# Sequence Variants of a Nanobody Against an FeS Cluster Biogenesis Protein

The target was an FeS cluster biogenesis domain-containing protein from unclassified Elusimicrobiota.

Target sequence: MEIKDAAVEKLKAVLRESGKTGVLRVFVTAGCCGPSIGMDLVEKPEPGDVEVSNKDFKIYVDKAAAPMVEGAVLDCDEQGDITMKNLPKPEGSCGDSCGGDCGCGH

Starting nanobody, numbered sequentially rather than by an antibody scheme: QVQLQESGGGLVQPGGSLRLSCAASGFTEERIRMSWVRQAPGEGREWVSSINIFLNIKYYADSVKGRFTIARDNVKNTLYLLMDSLKSDDTAVYYCARQDLRLREYDSWGQGTQVTVSS

Structure prediction before any mutation:
């Protein structure tokens, strides 16, 4: 996972405006049809987290999430919005081959 | 309990554009991810796009990247999906979904809005 300078600036602005403190953590959460990637502000990293940095800005990646975001890039799109690019598709179609194990909560 | 209602679907020609809306019945603000998920006839659900409400980080499936934009109006508690360059493969019922990241599962779903891309 890589963090571009443009995304660092926007994330710093979001955190500064919020007034909240802590570290950003990337983790595996439930998706529609399987595991998906979440990000949240937490008090401290967990043991085994992988540190990703751009200069003084750091994000922590849960070791279970690390392979899912290995090639991912946190950047800004042409409209200036923060996006995570090259993220592997964590969710697929729930066809007959899923057999009713589609993980969409209801 | 949050109620979600989608609108803005319809019939459009290939290359056309639509804007979907998802109205929330109540305000929620912390550790929330909002998502668009679609389901074509005879297929399973496919994740389309998500937004982390607090961090304003946007996520897109490869199949829609560069064509769809997820956005939120904080004042109106409304989620949008702006769809450009629509293709026949985009034909589906589009659902809005809410997830409290502390629970690590989706906790609310809308009833869906039909999008049909046909020449």
């Amino acid at each position: 996972m890589e963090i571009k300078d443009a995304a660092v600036e926007k994330l710093k602005a979001v955190l500064r405006e919020s007034g909240k403190t802590g570290v950003l953590r990337v983790f595996v959460t439930a998706g529609c049809c399987g595991p998906s990637i979440g990000m949240d502000l937490v008090e401290k990293p967990e043991p085994g987290d992988v540190e990703v940095s751009n200069k003084d800005f750091k994000i922590y990646v849960d070791k279970a999430a690390a392979p899912m975001v290995e090639g991912a890039v946190l950047d800004c799109d042409e409209q200036g919005d923060i996006t995570m690019k090259n993220l592997p598709k964590p969710e697929g179609s729930c066809g007959d081959s899923c057999g009713g194990d589609c993980g969409c909560g209801h | 309990q949050v109620q979600l209602q989608e609108s803005g679907g319809g019939l459009v020609q290939p290359g056309g554009s639509l804007r979907l809306s998802c109205a929330a019945s109540g305000f929620t603000e912390e550790r929330i991810r909002m998502s668009w998920v679609r389901q074509a006839p005879g297929e399973g659900r496919e994740w389309v796009s998500s937004i982390n409400i607090f961090l304003n980080i946007k996520y897109y499936a490869d199949s829609v990247k560069g064509r769809f934009t997820i956005a939120r109006d904080n004042v109106k508690n409304t989620l949008y999906l702006l769809m450009d360059s629509l293709k026949s493969d985009d034909t589906a019922v589009y659902y809005c979904a809410r997830q409290d990241l502390r629970l690590r599962e989706y906790d609310s779903w809308g009833q869906g809005t039909q999008v049909t891309v046909s020449s």

All structures and outcomes described here were predicted by a model rather than measured, and real binding may differ.

(1) The first round combined F54G and L55F in CDR2, and predicted affinity was lower. Phe54 had rested against target Leu15, Ser18, Lys20 and Leu41, whereas glycine only grazed target Val14. Phe55 reached part of the vacated surface in a shifted pose, apparently without compensating.

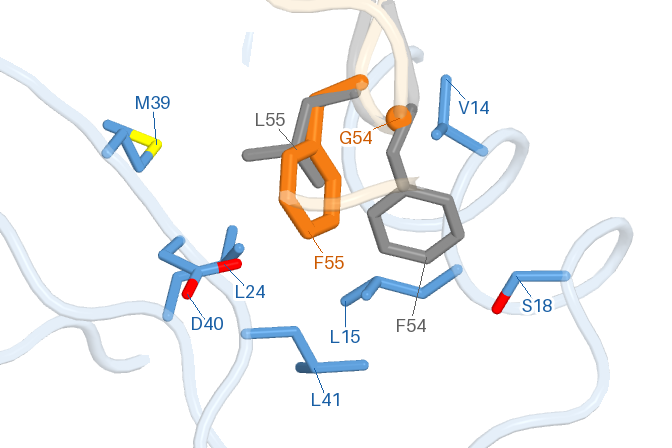
F54G and L55F near target Leu15, Leu24 and Leu41, with old side chains gray, new ones orange and target residues blue. Throughout, dashed lines are the polar contacts of just the one model drawn; some don't hold up in repeat predictions, and the text doesn't count them.

(2) R31H, in CDR1, improved predicted binding and entered the running best. Arginine had formed a salt bridge with target Asp40; histidine stayed against that residue and hydrogen-bonded to it. Binder Leu101 also gained contact with it, suggesting that the more compact side chain allowed a closer fit.

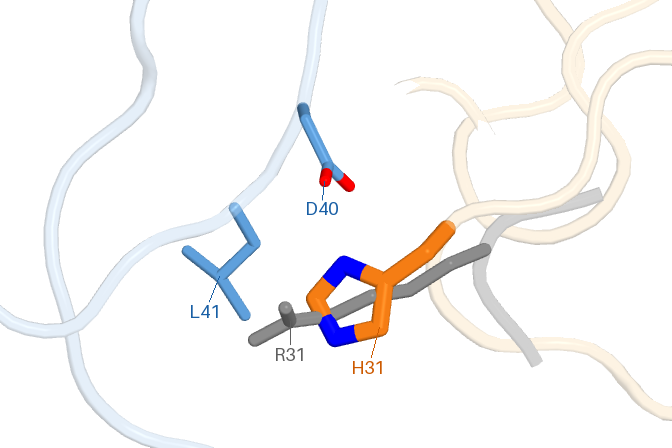
R31H beside target Asp40 and Leu41.

(3) With I57W and K58F in CDR2, predicted affinity was far lower, and no reliable complex emerged. Ile57 had nestled among target Leu11, Met39, Leu74 and Ile82, while Lys58 had formed a salt bridge with target Asp81. Crowding by tryptophan, loss of the charge, or both could have been responsible.

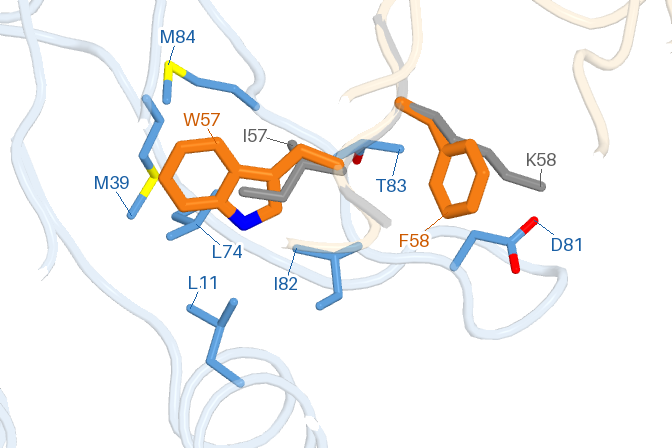
I57W and K58F overlaid on the earlier pose, near target Met39, Asp81 and Ile82.

(4) The CDR1 mutation R33Q left predicted binding about the same. Glutamine gave up hydrogen bonds to target Ser36 and the Ile37 backbone. The pose shifted, however, bringing framework Trp47 against target Cys33, Gly34 and Pro35, which may have offset the loss.

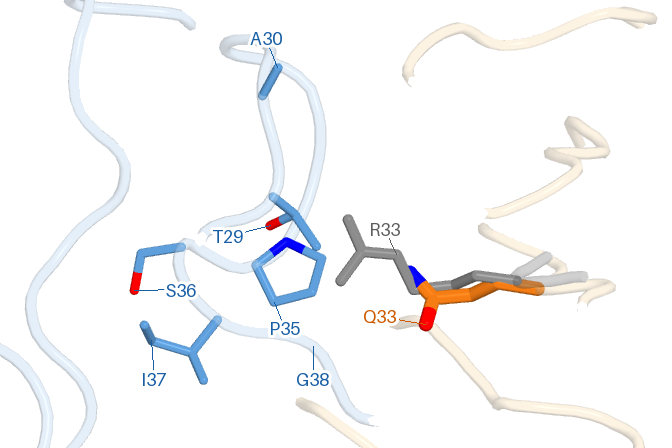
R33Q with target Pro35, Ser36 and Ile37.

(5) K58A alone greatly reduced predicted binding, and the nanobody could not be placed with confidence. Lysine had paired with target Asp81 and made a main-chain hydrogen bond to target Ile82. Since alanine retains the same backbone groups, the long, charged side chain probably held this strand pairing in place.

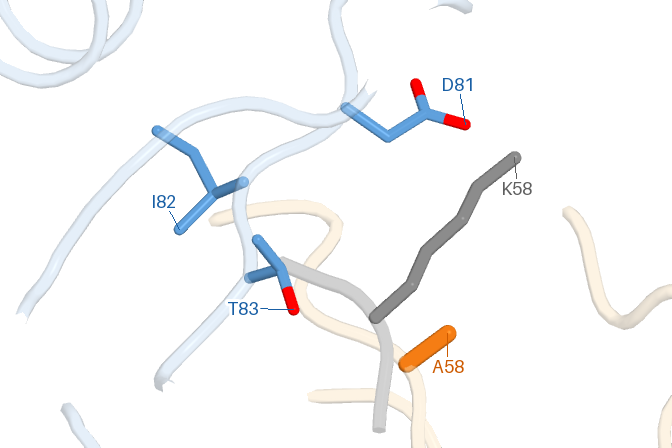
K58A beside target Asp81, Ile82 and Thr83.

(6) Pairing H31Q with F54Y gave much lower predicted affinity. Gln31 preserved the hydrogen bond to target Asp40, but the pose moved and Tyr54 left the patch around target Leu15 and Leu41. The added hydroxyl may have been unwelcome on that largely nonpolar surface, although neither mutation was tested alone.

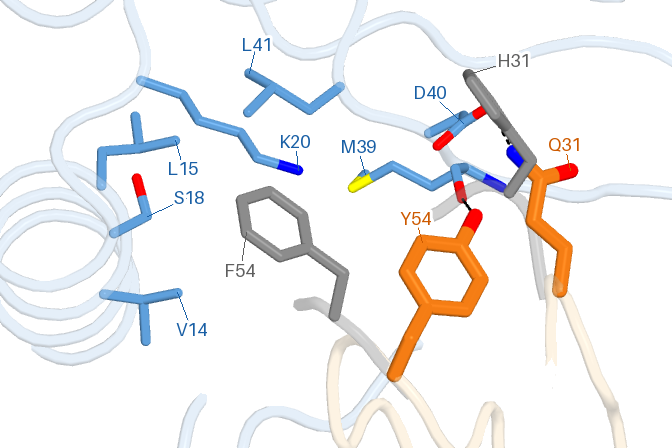
H31Q and F54Y with target Leu15, Asp40 and Leu41.

(7) After R104L and E105V in CDR3, predicted binding was essentially unchanged. Both positions only brushed target Ala30, before and after, so the new hydrophobic side chains apparently found little to bury.

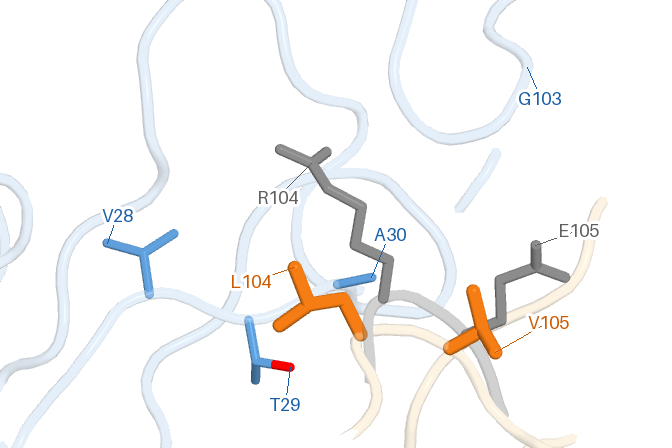
R104L and E105V near target Thr29 and Ala30.

(8) Y106R, also in CDR3, made no appreciable difference to predicted affinity. Tyrosine's packing against target Gly31 dwindled to a glancing contact, while binder Lys58 gained a backbone hydrogen bond with target Met84. The ring therefore seemed dispensable.

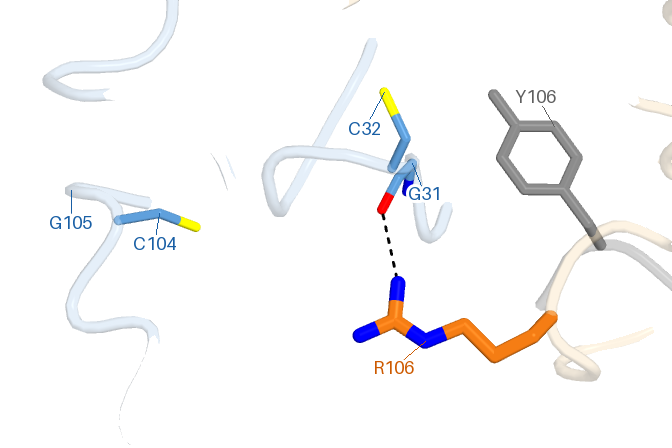
Y106R beside target Gly31 and Cys32.

(9) R104T with E105V left predicted affinity similar to that of the running best. Polar threonine, like leucine before it, merely skimmed target Ala30, as did Val105.

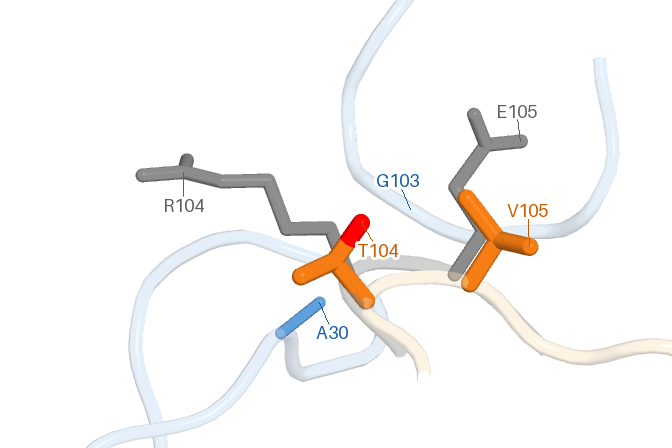
R104T and E105V near target Ala30 and Gly103.

(10) Y59F in CDR2 was combined with E105Y, and predicted binding held steady. Phenylalanine kept the contacts with target Met84 and Leu87, implying that these nonpolar partners had no need of the hydroxyl. Tyr105 stayed at the margin of the interface.

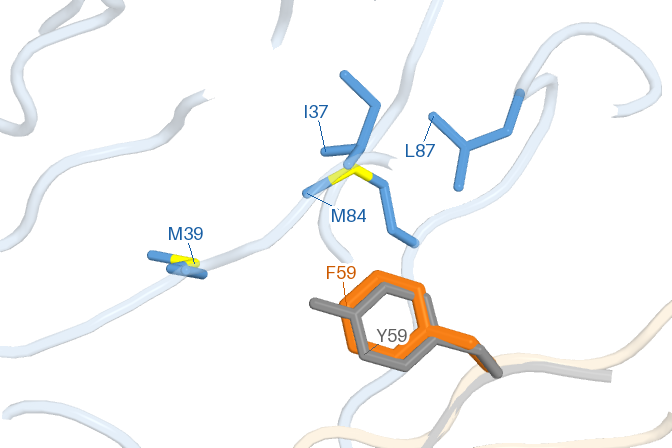
Y59F with target Met84 and Leu87.

(11) The CDR3 pair Q99R and Y106L left predicted binding effectively unchanged. Despite a shift in pose, arginine reproduced glutamine's hydrogen bonds to target Thr29 and the Ala30 backbone. Leu106 found no stable partner, again suggesting that the ring it replaced contributed little.

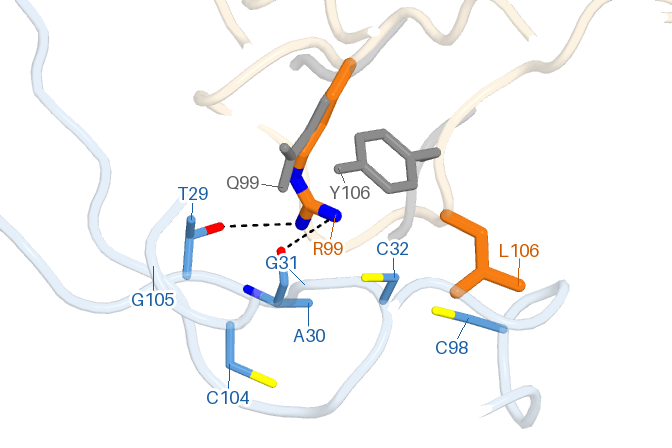
Q99R and Y106L near target Thr29, Ala30 and Gly31.

(12) L55D and K58G together lowered predicted affinity sharply, leaving no dependable pose. Leu55 had lain against target Leu11, Leu24 and Met39, a hydrophobic setting ill suited to a carboxylate. Given round 5, however, removing Lys58 could have been enough by itself.

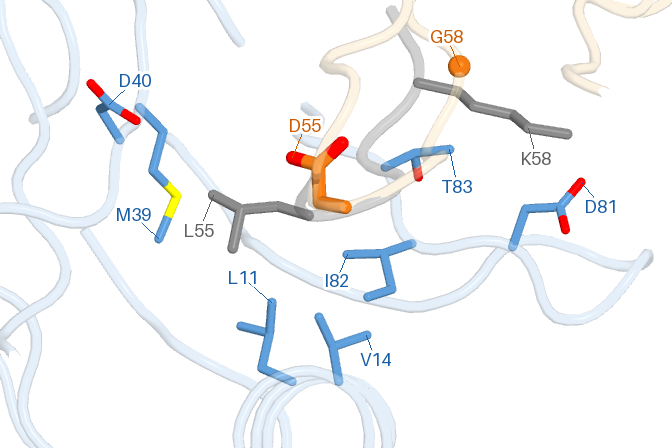
L55D and K58G overlaid on the earlier pose, near target Leu11, Met39 and Asp81.

(13) With I57V and E105R, predicted affinity was higher, and both joined R31H in the running best. Of isoleucine's partners, the smaller valine kept only target Ile82, but neighbouring Lys58 gained a backbone hydrogen bond to target Met84. Arg105 scarcely reached target Ala30. Trimming position 57 may have eased the strand pairing, though the two contributions were not separated.

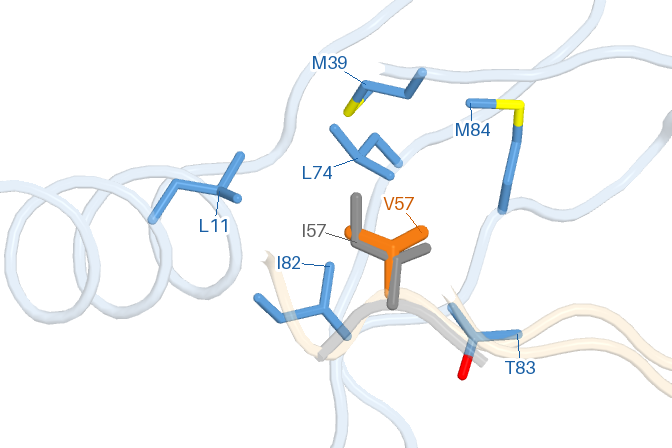
I57V with target Met39, Ile82 and Met84.

(14) N52H in CDR2 and L101D in CDR3 strongly reduced predicted binding. His52 retained the hydrogen bond to the target Met39 backbone. Leu101 had contacted target Phe27 and Asp40, so its replacement brought negative charge near an aromatic ring and another carboxylate. Binder His31 also lost its hold on target Asp40, and a new salt bridge from binder Arg102 apparently failed to compensate.

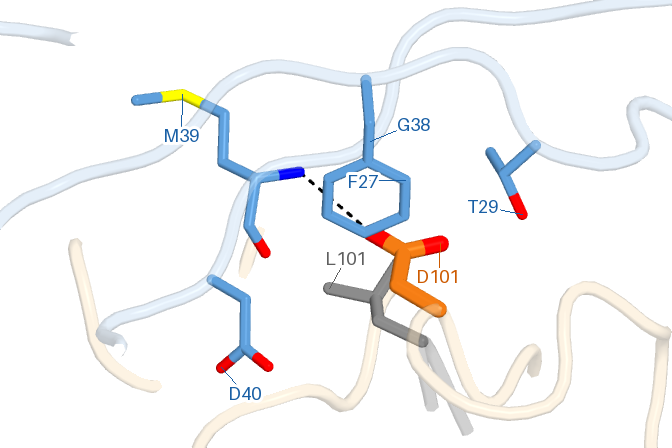
L101D among target Phe27, Met39 and Asp40.

(15) When F54H accompanied Y106L, predicted affinity was lower. His54 stayed against target Ser18 and Lys20 but lost Leu15 and Leu41, and Leu106 made no lasting contact. Because Y106L had been tolerated in round 11, the more polar ring at position 54 was the likelier cause.

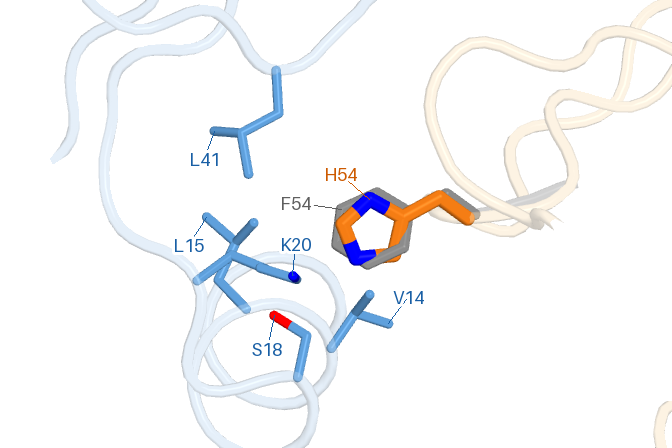
F54H with target Leu15, Ser18, Lys20 and Leu41.

(16) L101N with R104V gave far lower predicted affinity. Asn101 traded packing on target Phe27 and Asp40 for a hydrogen bond to the Met39 backbone. In this running best, Arg104 lay against target Phe27 and Thr29 and bonded to the Val28 backbone, all of which valine lost. Uncovering target Phe27 from both positions plausibly explained the drop.

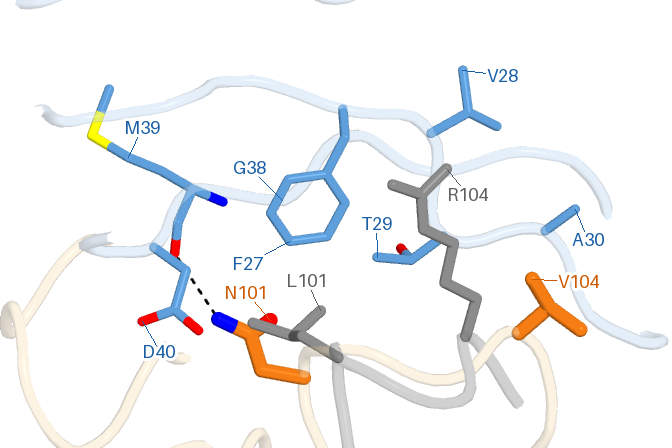
L101N and R104V near target Phe27, Val28 and Asp40.

(17) N56G in CDR2 and Q99E in CDR3 improved predicted binding, and both were carried forward. Position 56 remained at the fringe, near target Ile82. Glu99 surrendered glutamine's hydrogen bonds to target Thr29 and Ala30, while binder Arg33 gained one to that threonine. These contacts did not clearly explain the gain.

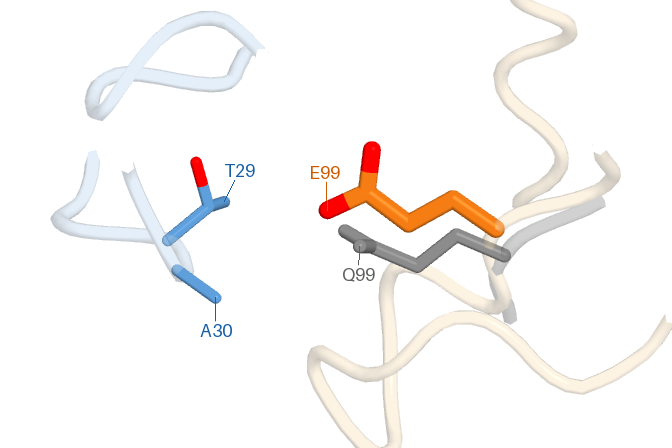
Q99E beside target Thr29 and Ala30.

(18) Y59V had little effect on predicted affinity. Valine kept contact with target Leu87 while losing Pro35 and Met84, so a smaller hydrophobic group appeared sufficient.

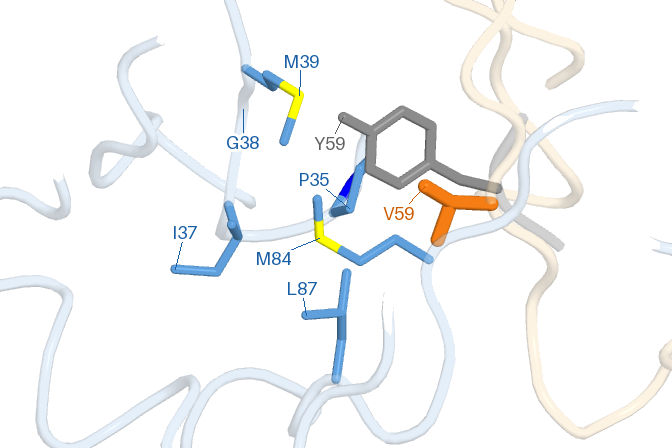
Y59V with target Pro35, Met84 and Leu87.

(19) R33H combined with R104S reduced predicted binding. His33 lacked arginine's hydrogen bonds to target Thr29 and the backbones of Pro35 and Ile37, and Ser104 no longer reached target Phe27 or Val28. Each arginine had been replaceable earlier, when its contacts differed, so either or both may have mattered more in this background.

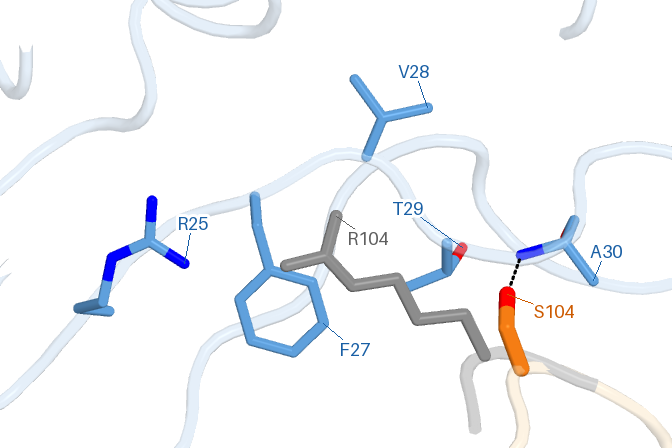
R104S near target Arg25, Phe27 and Val28.

The best design overall came from round 17. It carried R31H, N56G, I57V, Q99E and E105R, with a confidently modelled interface and far higher predicted affinity than the starting nanobody.

Final sequence: QVQLQESGGGLVQPGGSLRLSCAASGFTEEHIRMSWVRQAPGEGREWVSSINIFLGVKYYADSVKGRFTIARDNVKNTLYLLMDSLKSDDTAVYYCAREDLRLRRYDSWGQGTQVTVSS

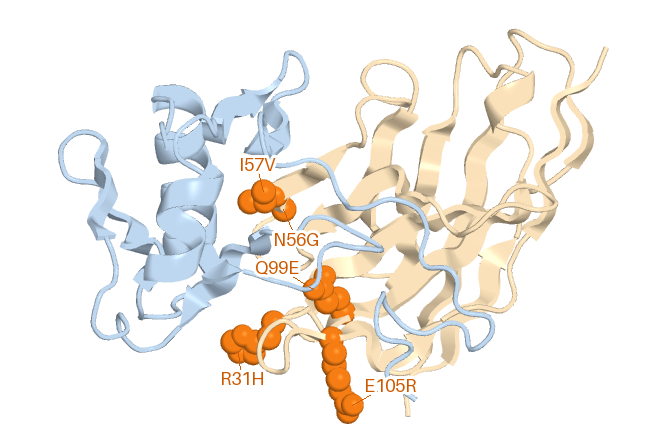
The whole final complex, with the target pale blue, the nanobody pale orange and side chains that differ from the start as orange spheres.

The predictions favored a binder anchored by CDR2. The clearest requirement was Lys58, placed opposite target Asp81 with its backbone paired to target Ile82 and Met84. Evidence from paired mutations supported a nonpolar ring at position 54 against target Leu15 and Leu41, leucine at 55 against target Leu24 and Met39, and a small aliphatic residue at 57. Outside that loop, the predictions favored His31 facing target Asp40 and Leu101 covering target Phe27, and probably the long, hydrogen-bonding arginines at 33 and 104 in the final design. Gly56, Glu99 and Arg105 belonged to favorable pairs, although their individual value remained unknown, and binder positions 59 and 106 tolerated change. The changes to avoid were removing Lys58, placing polar groups at 54, 55 or 101, stripping the ring from 54, and possibly adding bulk at 57.